An arginine, the second of an adjacent pair, marks this binding site, sitting in a helical turn between a strand and a hydrophobic leucine-proline loop. It belongs to the target, a DUF2249 domain-containing protein from Hyphomicrobiales, and the binder is an antibody Fv. All structures here, and every rise or fall in binding, come from computation and have not been checked by experiment.

Target sequence: MPLDTTAPLSVLDVRRLPCELRRATIIESFDALEPGQALEIVNSFDPVPLRQHFEERTLVGFGWDYLEQGPDIWRIRLTRR

Starting design: VH: EVQLVESGGGLVQPGGSLRLSCAASGFSFLPVILHWVRQAPGKGLEWVASIFWRGGFTSYADSVKGRFTISADTSKNTAYLQMNSLRAEDTAVYYCAREVLFKDPPDSGLENYYWGQGTLVTVSS VL: DIQMTQSPSSLSASVGDRVTITCRASQSDSNNFLAWYQQKPGKAPKLLIYSVSTLQSGVPSRFSGSRSGTDFTLTISSLQPEDFATYYCQQDQGDLTWTFGQGTKVELK

Structure prediction before any mutation:
Amino acid sequence: MPLDTTAPLSVLDVRRLPCELRRATIIESFDALEPGQALEIVNSFDPVPLRQHFEERTLVGFGWDYLEQGPDIWRIRLTRR
Amino acid sequence: EVQLVESGGGLVQPGGSLRLSCAASGFSFLPVILHWVRQAPGKGLEWVASIFWRGGFTSYADSVKGRFTISADTSKNTAYLQMNSLRAEDTAVYYCAREVLFKDPPDSGLENYYWGQGTLVTVSS
Amino acid sequence: DIQMTQSPSSLSASVGDRVTITCRASQSDSNNFLAWYQQKPGKAPKLLIYSVSTLQSGVPSRFSGSRSGTDFTLTISSLQPEDFATYYCQQDQGDLTWTFGQGTKVELK
């Protein structure tokens, strides 16, 4: 019965990067997705400015789903629609 | 297929300079980090330097800071290690290694870590 | 800075033996960015395990990794002839910085 699992999700853990590189790396990784694809972002805080960036883009649809909401680890599924 | 080929090794006198190259393929749009790791004869692995492929951020081991410079030319899919003021203790096989920041599922077929074959640098009078 | 102290520096073992190798971090951290490599003479290191316990594709299931506090362990449950090699742990310390343990040479008794 449990065959309904989704395709495996690639995980981009930006905690390994200097803070100033994280936003651009996530945006570039999202822009490389095909429509319908997703990636999981792992960050040390809620990336509210990044979410706002995606909300302000009018040409490419996105999904933003919290998978874990801190306090130390924040996991977000970022989907290209 | 991903391949990493180091070149530029050789014999050099103390105080001299040498430039290593690491020719790569197949990853120019991925979030990739390139590392140089060295191994002196009969010794363990020592990390030397890293560069974020597209962003240009670099880091260096204390033992080489100020003497070595890592760089990349993404149009040629090549990373470089410029080594100046070489010392006898810099004698080693130098490997380049590629790391993709994604943690892929176990059966994805995508290699997260890839290593070249190494190039020998000998610093001797 | 996190230092990785690897032990033992060498060991002698027979085919079929259970082998354990330990890396100790000099301080605790919350990340699990530790990898284990195998290296044979004249060859580049080969990744065995990443993220403490995740087996790289194609690596035999006799290899396993674990963590207890600041101690990270590589275990070979039943040593095979091709497993005589030198093993290294490697910590990703963030900001594009790597650190290796000193290595453990596993030799035929």

Binder residues carry H: for the heavy chain or L: for the light chain, numbered sequentially along each. Unprefixed residues, such as that arginine, Arg16, are the target's. Each round makes one or more swaps in the working design, the best so far, and is compared with it.

Does the H:F29I variant bind the target more tightly than the starting design does?

Prediction: No, less tightly. In CDR-H1, H:Phe29 only grazes Ala32, and isoleucine makes no steady contact at all. So faint a contact explains little, though the ring may also help shape its own loop.

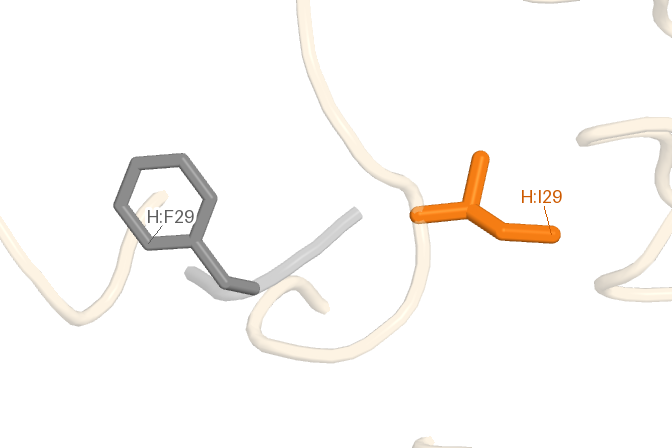
H:F29I with the old binder overlaid on the new pose and no target residue near enough to draw; close-ups show old side chains in gray, new ones in orange and target residues in blue. Only one of the repeated predictions is pictured each time, with dashes for its possible hydrogen bonds; a bond that most other predictions lack is treated as absent in the text.

Is H:F102L affinity-enhancing, affinity-reducing or neutral?

Prediction: Affinity-enhancing. This CDR-H3 phenylalanine rests against Ser10, Leu12, Ser29 and Leu39. Leucine gives up Ser29, keeps the others and adds Val11. Elsewhere, H:Phe57 reaches Glu20 and H:Phe52 leaves Leu17. A smaller, still hydrophobic side chain probably fits the strand more closely. H:F102L joins the working design.

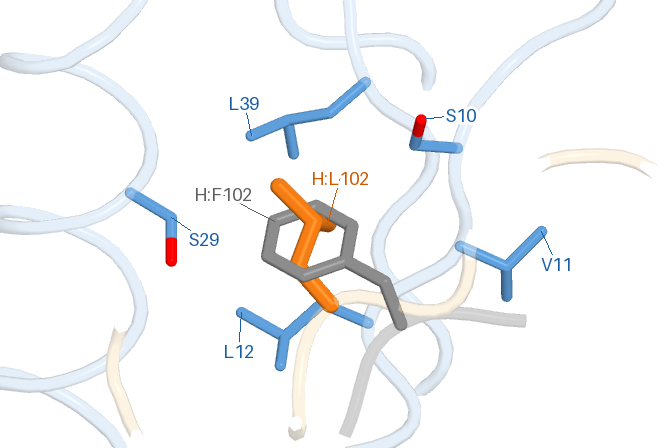
H:F102L among Ser10, Val11, Leu12, Ser29 and Leu39.

Is binding better after H:I33D and H:F57Y together, or not?

Prediction: Not better, and far worse. In CDR-H1, H:Ile33 brushes Leu17, whereas aspartate forms a salt bridge with Arg16. In CDR-H2, tyrosine keeps the phenylalanine's contacts with Pro18 and Leu21 but loses Glu20. Despite some gains nearby, packing on Thr25, Leu17 and Pro18 is lost at other positions. A charge beside this hydrophobic patch may be costly, but the swaps cannot be judged separately.

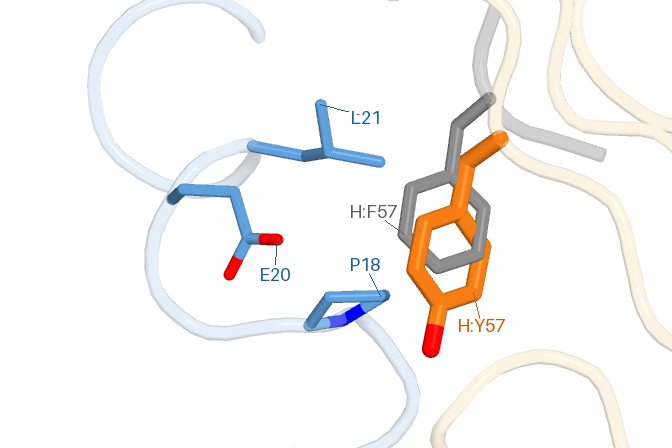
H:F57Y beside Pro18, Glu20 and Leu21.

Is the H:K103N variant a weaker or stronger partner for the target?

Prediction: Weaker, it appears. Both residues make a backbone-to-backbone hydrogen bond from CDR-H3 to Val11. Asparagine removes a positive charge near Arg16, which ought to help, while H:Leu102 loses Leu39. Asparagine's lower preference for an extended backbone may outweigh the electrostatic relief.

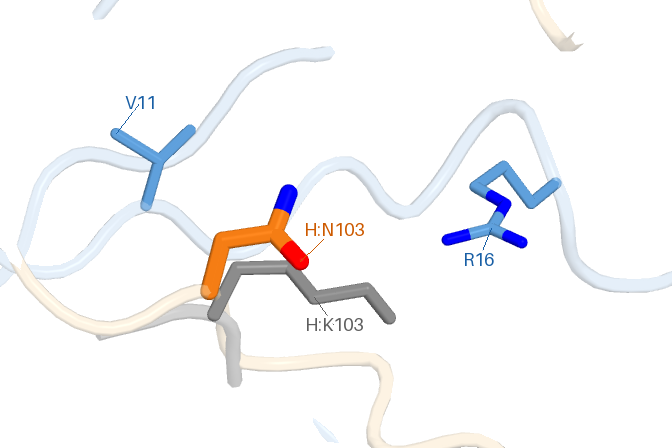
H:K103N with Val11 and Arg16.

Does the H:F57L variant bind more tightly than the working design?

Prediction: No, less tightly. Leucine touches Pro18, Glu20 and Leu21, just as phenylalanine does, so the contacts offer no clear reason. A flat ring may simply cover this surface better, particularly against the proline.

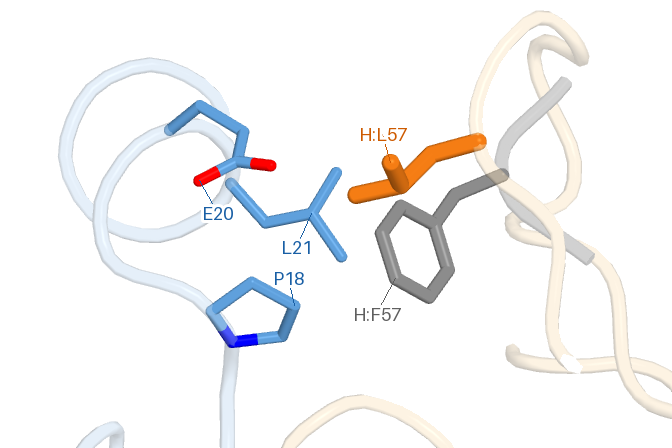
H:F57L against Pro18, Glu20 and Leu21.

Does H:D104P enhance affinity, reduce it or leave it alone?

Prediction: It enhances affinity. In CDR-H3, H:Asp104 hydrogen-bonds to Ser10, which proline only skims. However, H:Lys103 no longer sits close to the like charge of Arg16, and L:Phe33 gains Arg15. Proline restricts the backbone and plausibly holds the loop in a shape that suits the strand. The working design takes on H:D104P.

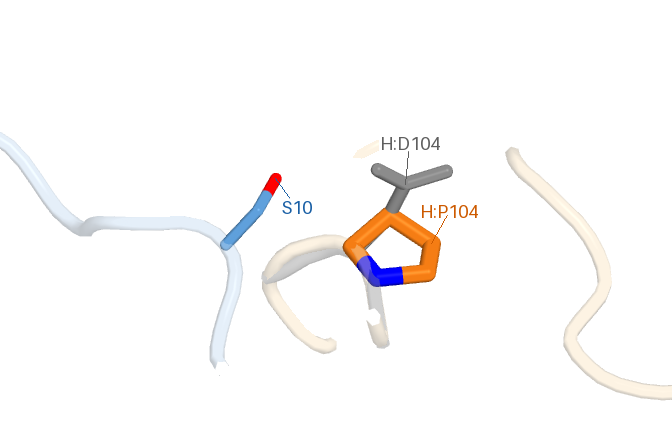
H:D104P next to Ser10.

Is binding better after H:L101M, or not?

Prediction: No, it is worse. H:Leu101 in CDR-H3 lies against Leu17, and methionine extends to Leu12 and Arg16 as well. Meanwhile H:Phe57 loses Glu20 and L:Leu96 loses Pro18. The longer, more flexible chain may gain its reach at its neighbours' expense.

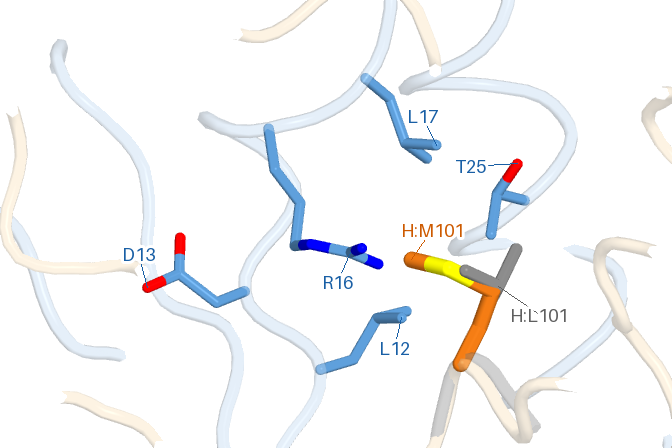
H:L101M amid Leu12, Asp13, Arg16, Leu17 and Thr25.

Do H:P105Y and L:L96F together make a weaker or stronger partner?

Prediction: Much weaker, it appears. H:Pro105 in CDR-H3 lies along Pro8, Leu9 and Ser10. Tyrosine touches Pro8, Ser10 and Val11 and makes a backbone hydrogen bond with Leu9. In CDR-L3, phenylalanine adds Leu17 to the leucine's Pro18 contact. Yet H:Leu102 loses Val11 and Leu39, and H:Phe57 loses Glu20. The added bulk may unsettle the fit, though neither swap can be blamed alone.

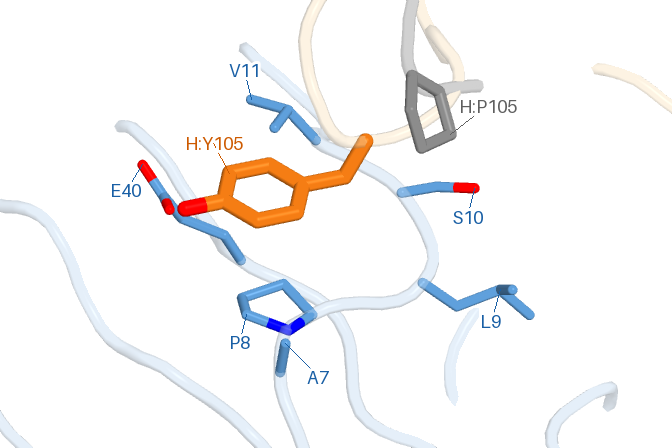
H:P105Y with Ala7, Pro8, Leu9, Ser10, Val11 and Glu40.

Does the L:D95L variant bind more tightly than the working design?

Prediction: No, about as tightly. Both side chains meet Pro18 from CDR-L3, and the leucine variant adds a backbone hydrogen bond with Arg16. The position seems tolerant of charged and hydrophobic residues alike. The working design keeps its aspartate.

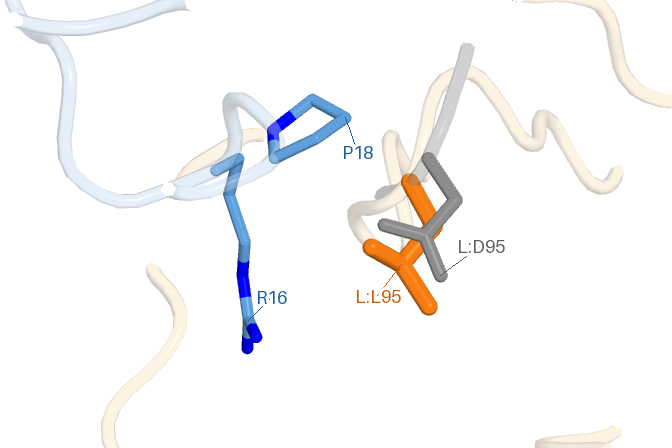
L:D95L near Arg16 and Pro18.

Is the pairing of L:F33I and L:D92W affinity-enhancing, affinity-reducing or neutral?

Prediction: Affinity-reducing. In CDR-L1, L:Phe33 spreads across Asp13, Arg15 and Arg16, while isoleucine merely brushes Arg16. In CDR-L3, tryptophan packs against Arg16, which L:Asp92 by now only skims. The new ring perhaps fails to make up for the old one, but their effects are not separated.

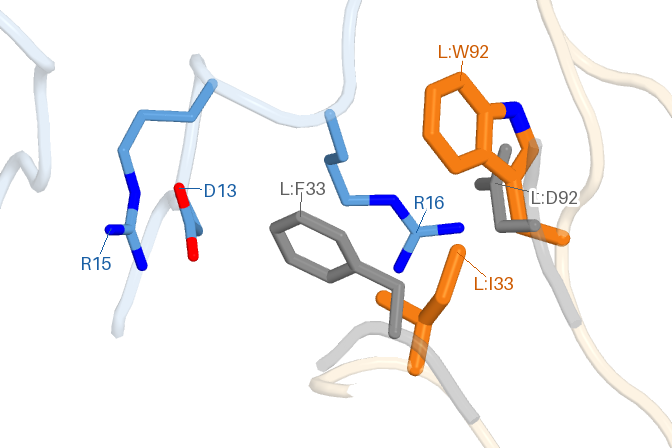
L:F33I and L:D92W around Asp13, Arg15 and Arg16.

Is binding better after H:P105W, or not?

Prediction: It is worse. Tryptophan packs against Leu9 and Val11 and forms a backbone hydrogen bond with Leu9, but drops the proline's contacts with Pro8 and Ser10. As in the tyrosine round, H:Leu102 loses Val11 and Leu39. New heavy-chain contacts with Arg16 do not compensate, suggesting that proline's compact, rigid shape matters here.

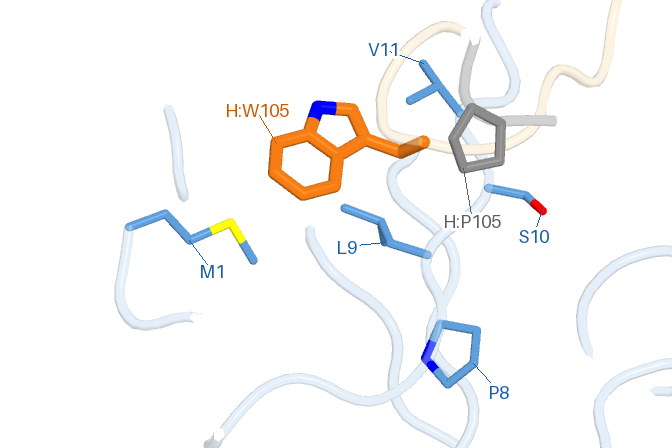
H:P105W with Met1, Pro8, Leu9, Ser10 and Val11.

Do L:F33E and L:W98E together make a weaker or stronger partner?

Prediction: Apparently neither. Glutamate at L:33 still packs against Arg16, but loses the ring's wider coverage and sits near the like-charged Asp13. In CDR-L3, L:Trp98 has no steady target contact, while its replacement forms a salt bridge with Arg16. A gain and a loss may be cancelling out. Neither swap is kept.

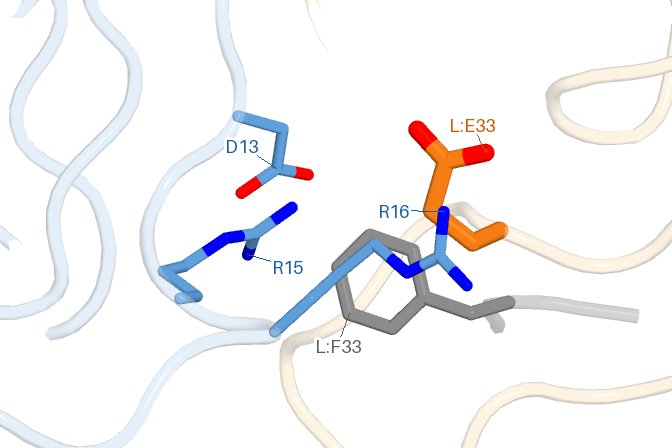
L:F33E beside Asp13, Arg15 and Arg16.

Does the L:F33R variant bind more tightly than the working design?

Prediction: No, less tightly. Arginine keeps the packing on Asp13 and Arg16 and adds a salt bridge with Asp13. It also brings positive charge close to Arg15 and Arg16, and H:Lys103 again approaches Arg16. Repulsion probably outweighs the bridge, whereas an uncharged ring can cover this mixed patch without that cost.

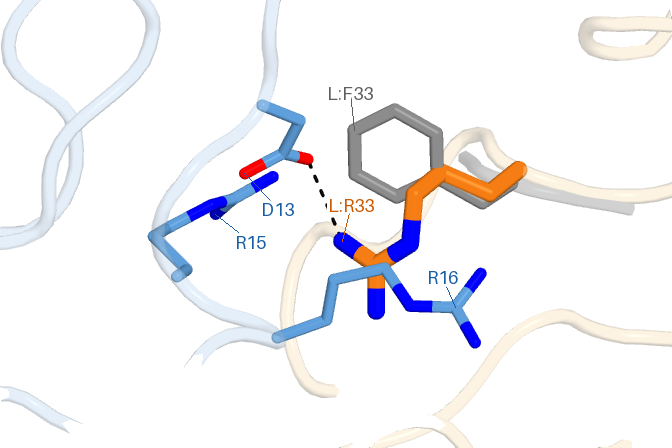
L:F33R with Asp13, Arg15 and Arg16, the old binder overlaid on the new pose.

Does H:E99D enhance affinity, reduce it or leave it alone?

Prediction: It reduces affinity. H:Glu99 in CDR-H3 bridges to Arg16 in the starting design but has no steady contact in the working design. Aspartate makes that salt bridge, while H:Lys103 comes near Arg16. The shorter acid may draw the arginine into a less favorable setting, though the contacts do not settle this.

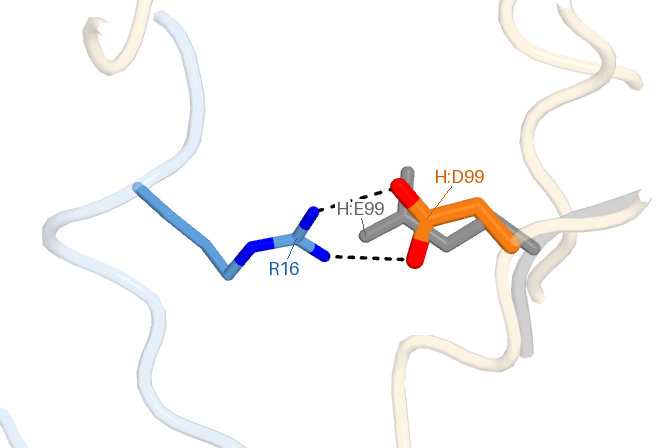
H:E99D and Arg16.

Is binding better after H:P104Y and H:P105Y together, or not?

Prediction: No, it is far worse. Tyrosine at H:104 packs against Ser10, which proline only skims. Tyrosine at H:105 trades Pro8, Leu9 and Ser10 for Val11, and H:Leu102 again loses Val11 and Leu39. Replacing both prolines with bulky residues probably loosens CDR-H3 and disturbs its fit along the strand.

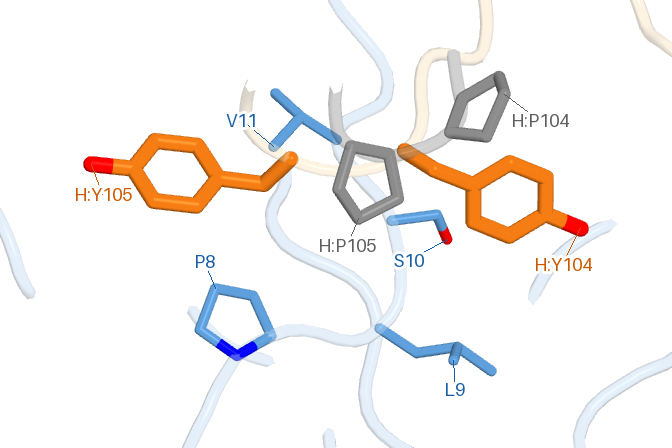
H:P104Y and H:P105Y along Pro8, Leu9, Ser10 and Val11.

Is the H:E99R variant a weaker or stronger partner?

Prediction: Far weaker, it appears. Neither residue touches the target steadily, but H:Leu102 loses Ser10 and Val11, and H:Phe57 loses Glu20. The effect looks indirect: a long, positive side chain may distort CDR-H3 or repel Arg16 from a distance. Since aspartate also fares worse, length as well as charge seems to count.

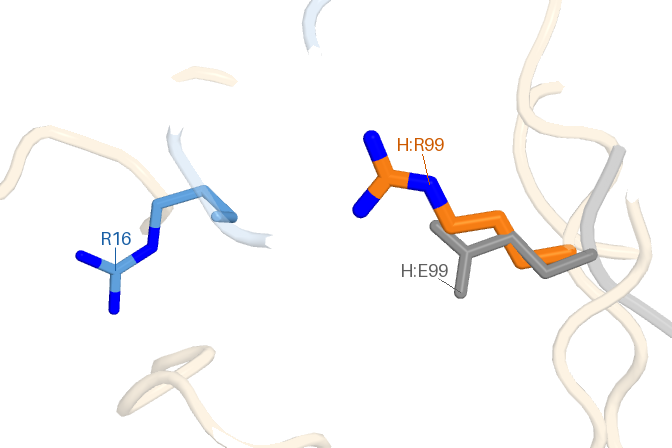
H:E99R and Arg16.

Does the variant with H:K103Y and L:D92G bind more tightly than the working design?

Prediction: Yes, more tightly. Tyrosine preserves the backbone hydrogen bond with Val11, and glycine, like the aspartate, only skims Arg16. H:Ile33 and H:Leu101 now pack against Arg16 and H:Phe52 against Leu17, although H:Leu102 loses Val11 and Leu39 and H:Pro105 loses Pro8. Tyrosine may favor the extended backbone, and glycine may leave room around Arg16, but the credit cannot be divided. Both swaps enter the working design.

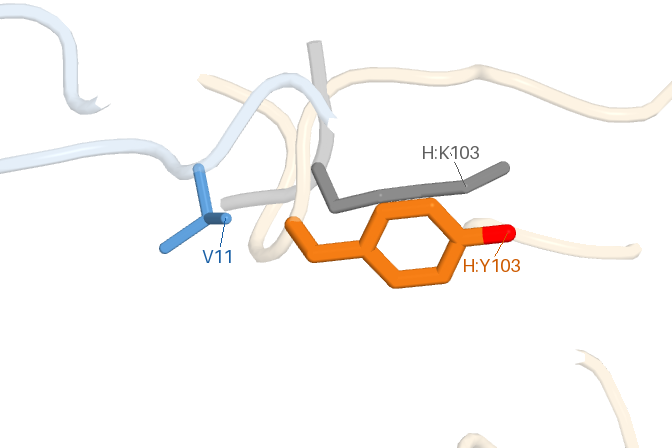
H:K103Y alongside Val11.

Is H:Y103N affinity-enhancing, affinity-reducing or neutral?

Prediction: Affinity-reducing. The Val11 hydrogen bond survives and H:Leu102 regains Leu39, but H:Pro104 loses a backbone hydrogen bond to Ser10. Asparagine has now trailed both lysine and tyrosine, consistent with this position preferring residues that sit comfortably in a strand.

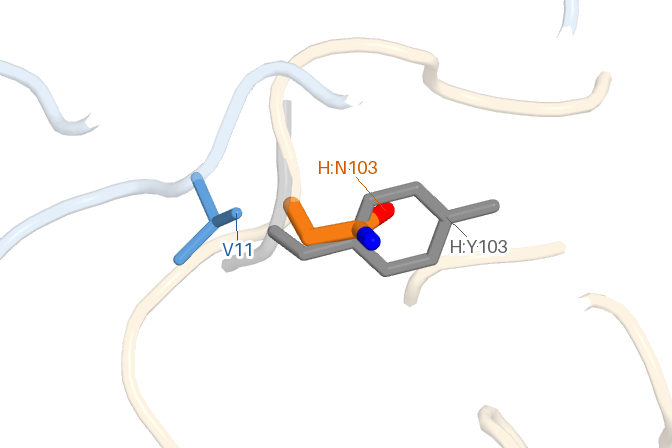
H:Y103N alongside Val11.

The best design overall carries H:F102L, H:K103Y, H:D104P and L:D92G. It is predicted to bind far better than the starting design, with a confidently modelled interface.

Final design: VH: EVQLVESGGGLVQPGGSLRLSCAASGFSFLPVILHWVRQAPGKGLEWVASIFWRGGFTSYADSVKGRFTISADTSKNTAYLQMNSLRAEDTAVYYCAREVLLYPPPDSGLENYYWGQGTLVTVSS VL: DIQMTQSPSSLSASVGDRVTITCRASQSDSNNFLAWYQQKPGKAPKLLIYSVSTLQSGVPSRFSGSRSGTDFTLTISSLQPEDFATYYCQQGQGDLTWTFGQGTKVELK

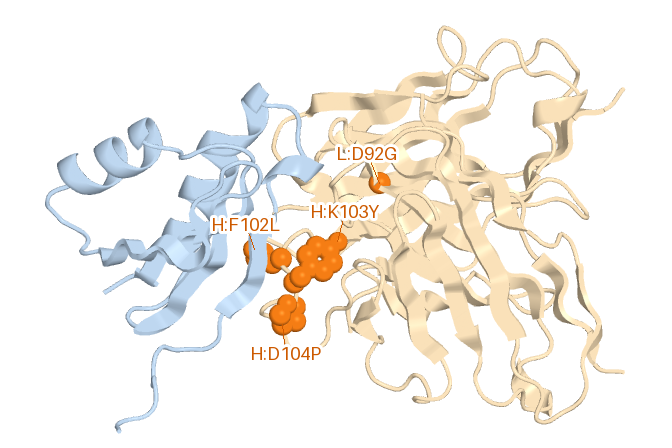
The whole final complex, with the target in pale blue, the binder in pale orange and side chains that differ from the start as orange spheres.

The predictions favor a firm CDR-H3 lying along the target's strand. That means leucine at H:102 against Ser10 and Leu12, a strand-friendly residue such as tyrosine at H:103 pairing with Val11, and prolines at H:104 and H:105. Over Leu17, Pro18 and Leu21, they favor keeping the hydrophobic cover of H:Phe52, H:Phe57, H:Leu101 and L:Leu96.

Around Arg16, the preferred arrangement is an uncharged ring at L:33, packing from H:Ile33 and H:Leu101, and glutamate at H:99, whose salt bridge is present again in the final model. Hydrogen bonds from the backbone around L:Gln93 and L:Thr97 also hold Arg16, while L:Asn31 bonds to Arg15 and H:Arg54 bridges to Glu28.

The predictions argue against arginine at L:33 or H:99, asparagine at H:103, large aromatics at H:105, and trimming H:Phe29 or H:Phe57. They also give no reason to chase salt bridges alone, since no round that introduces a new bridging side chain improves the predicted binding.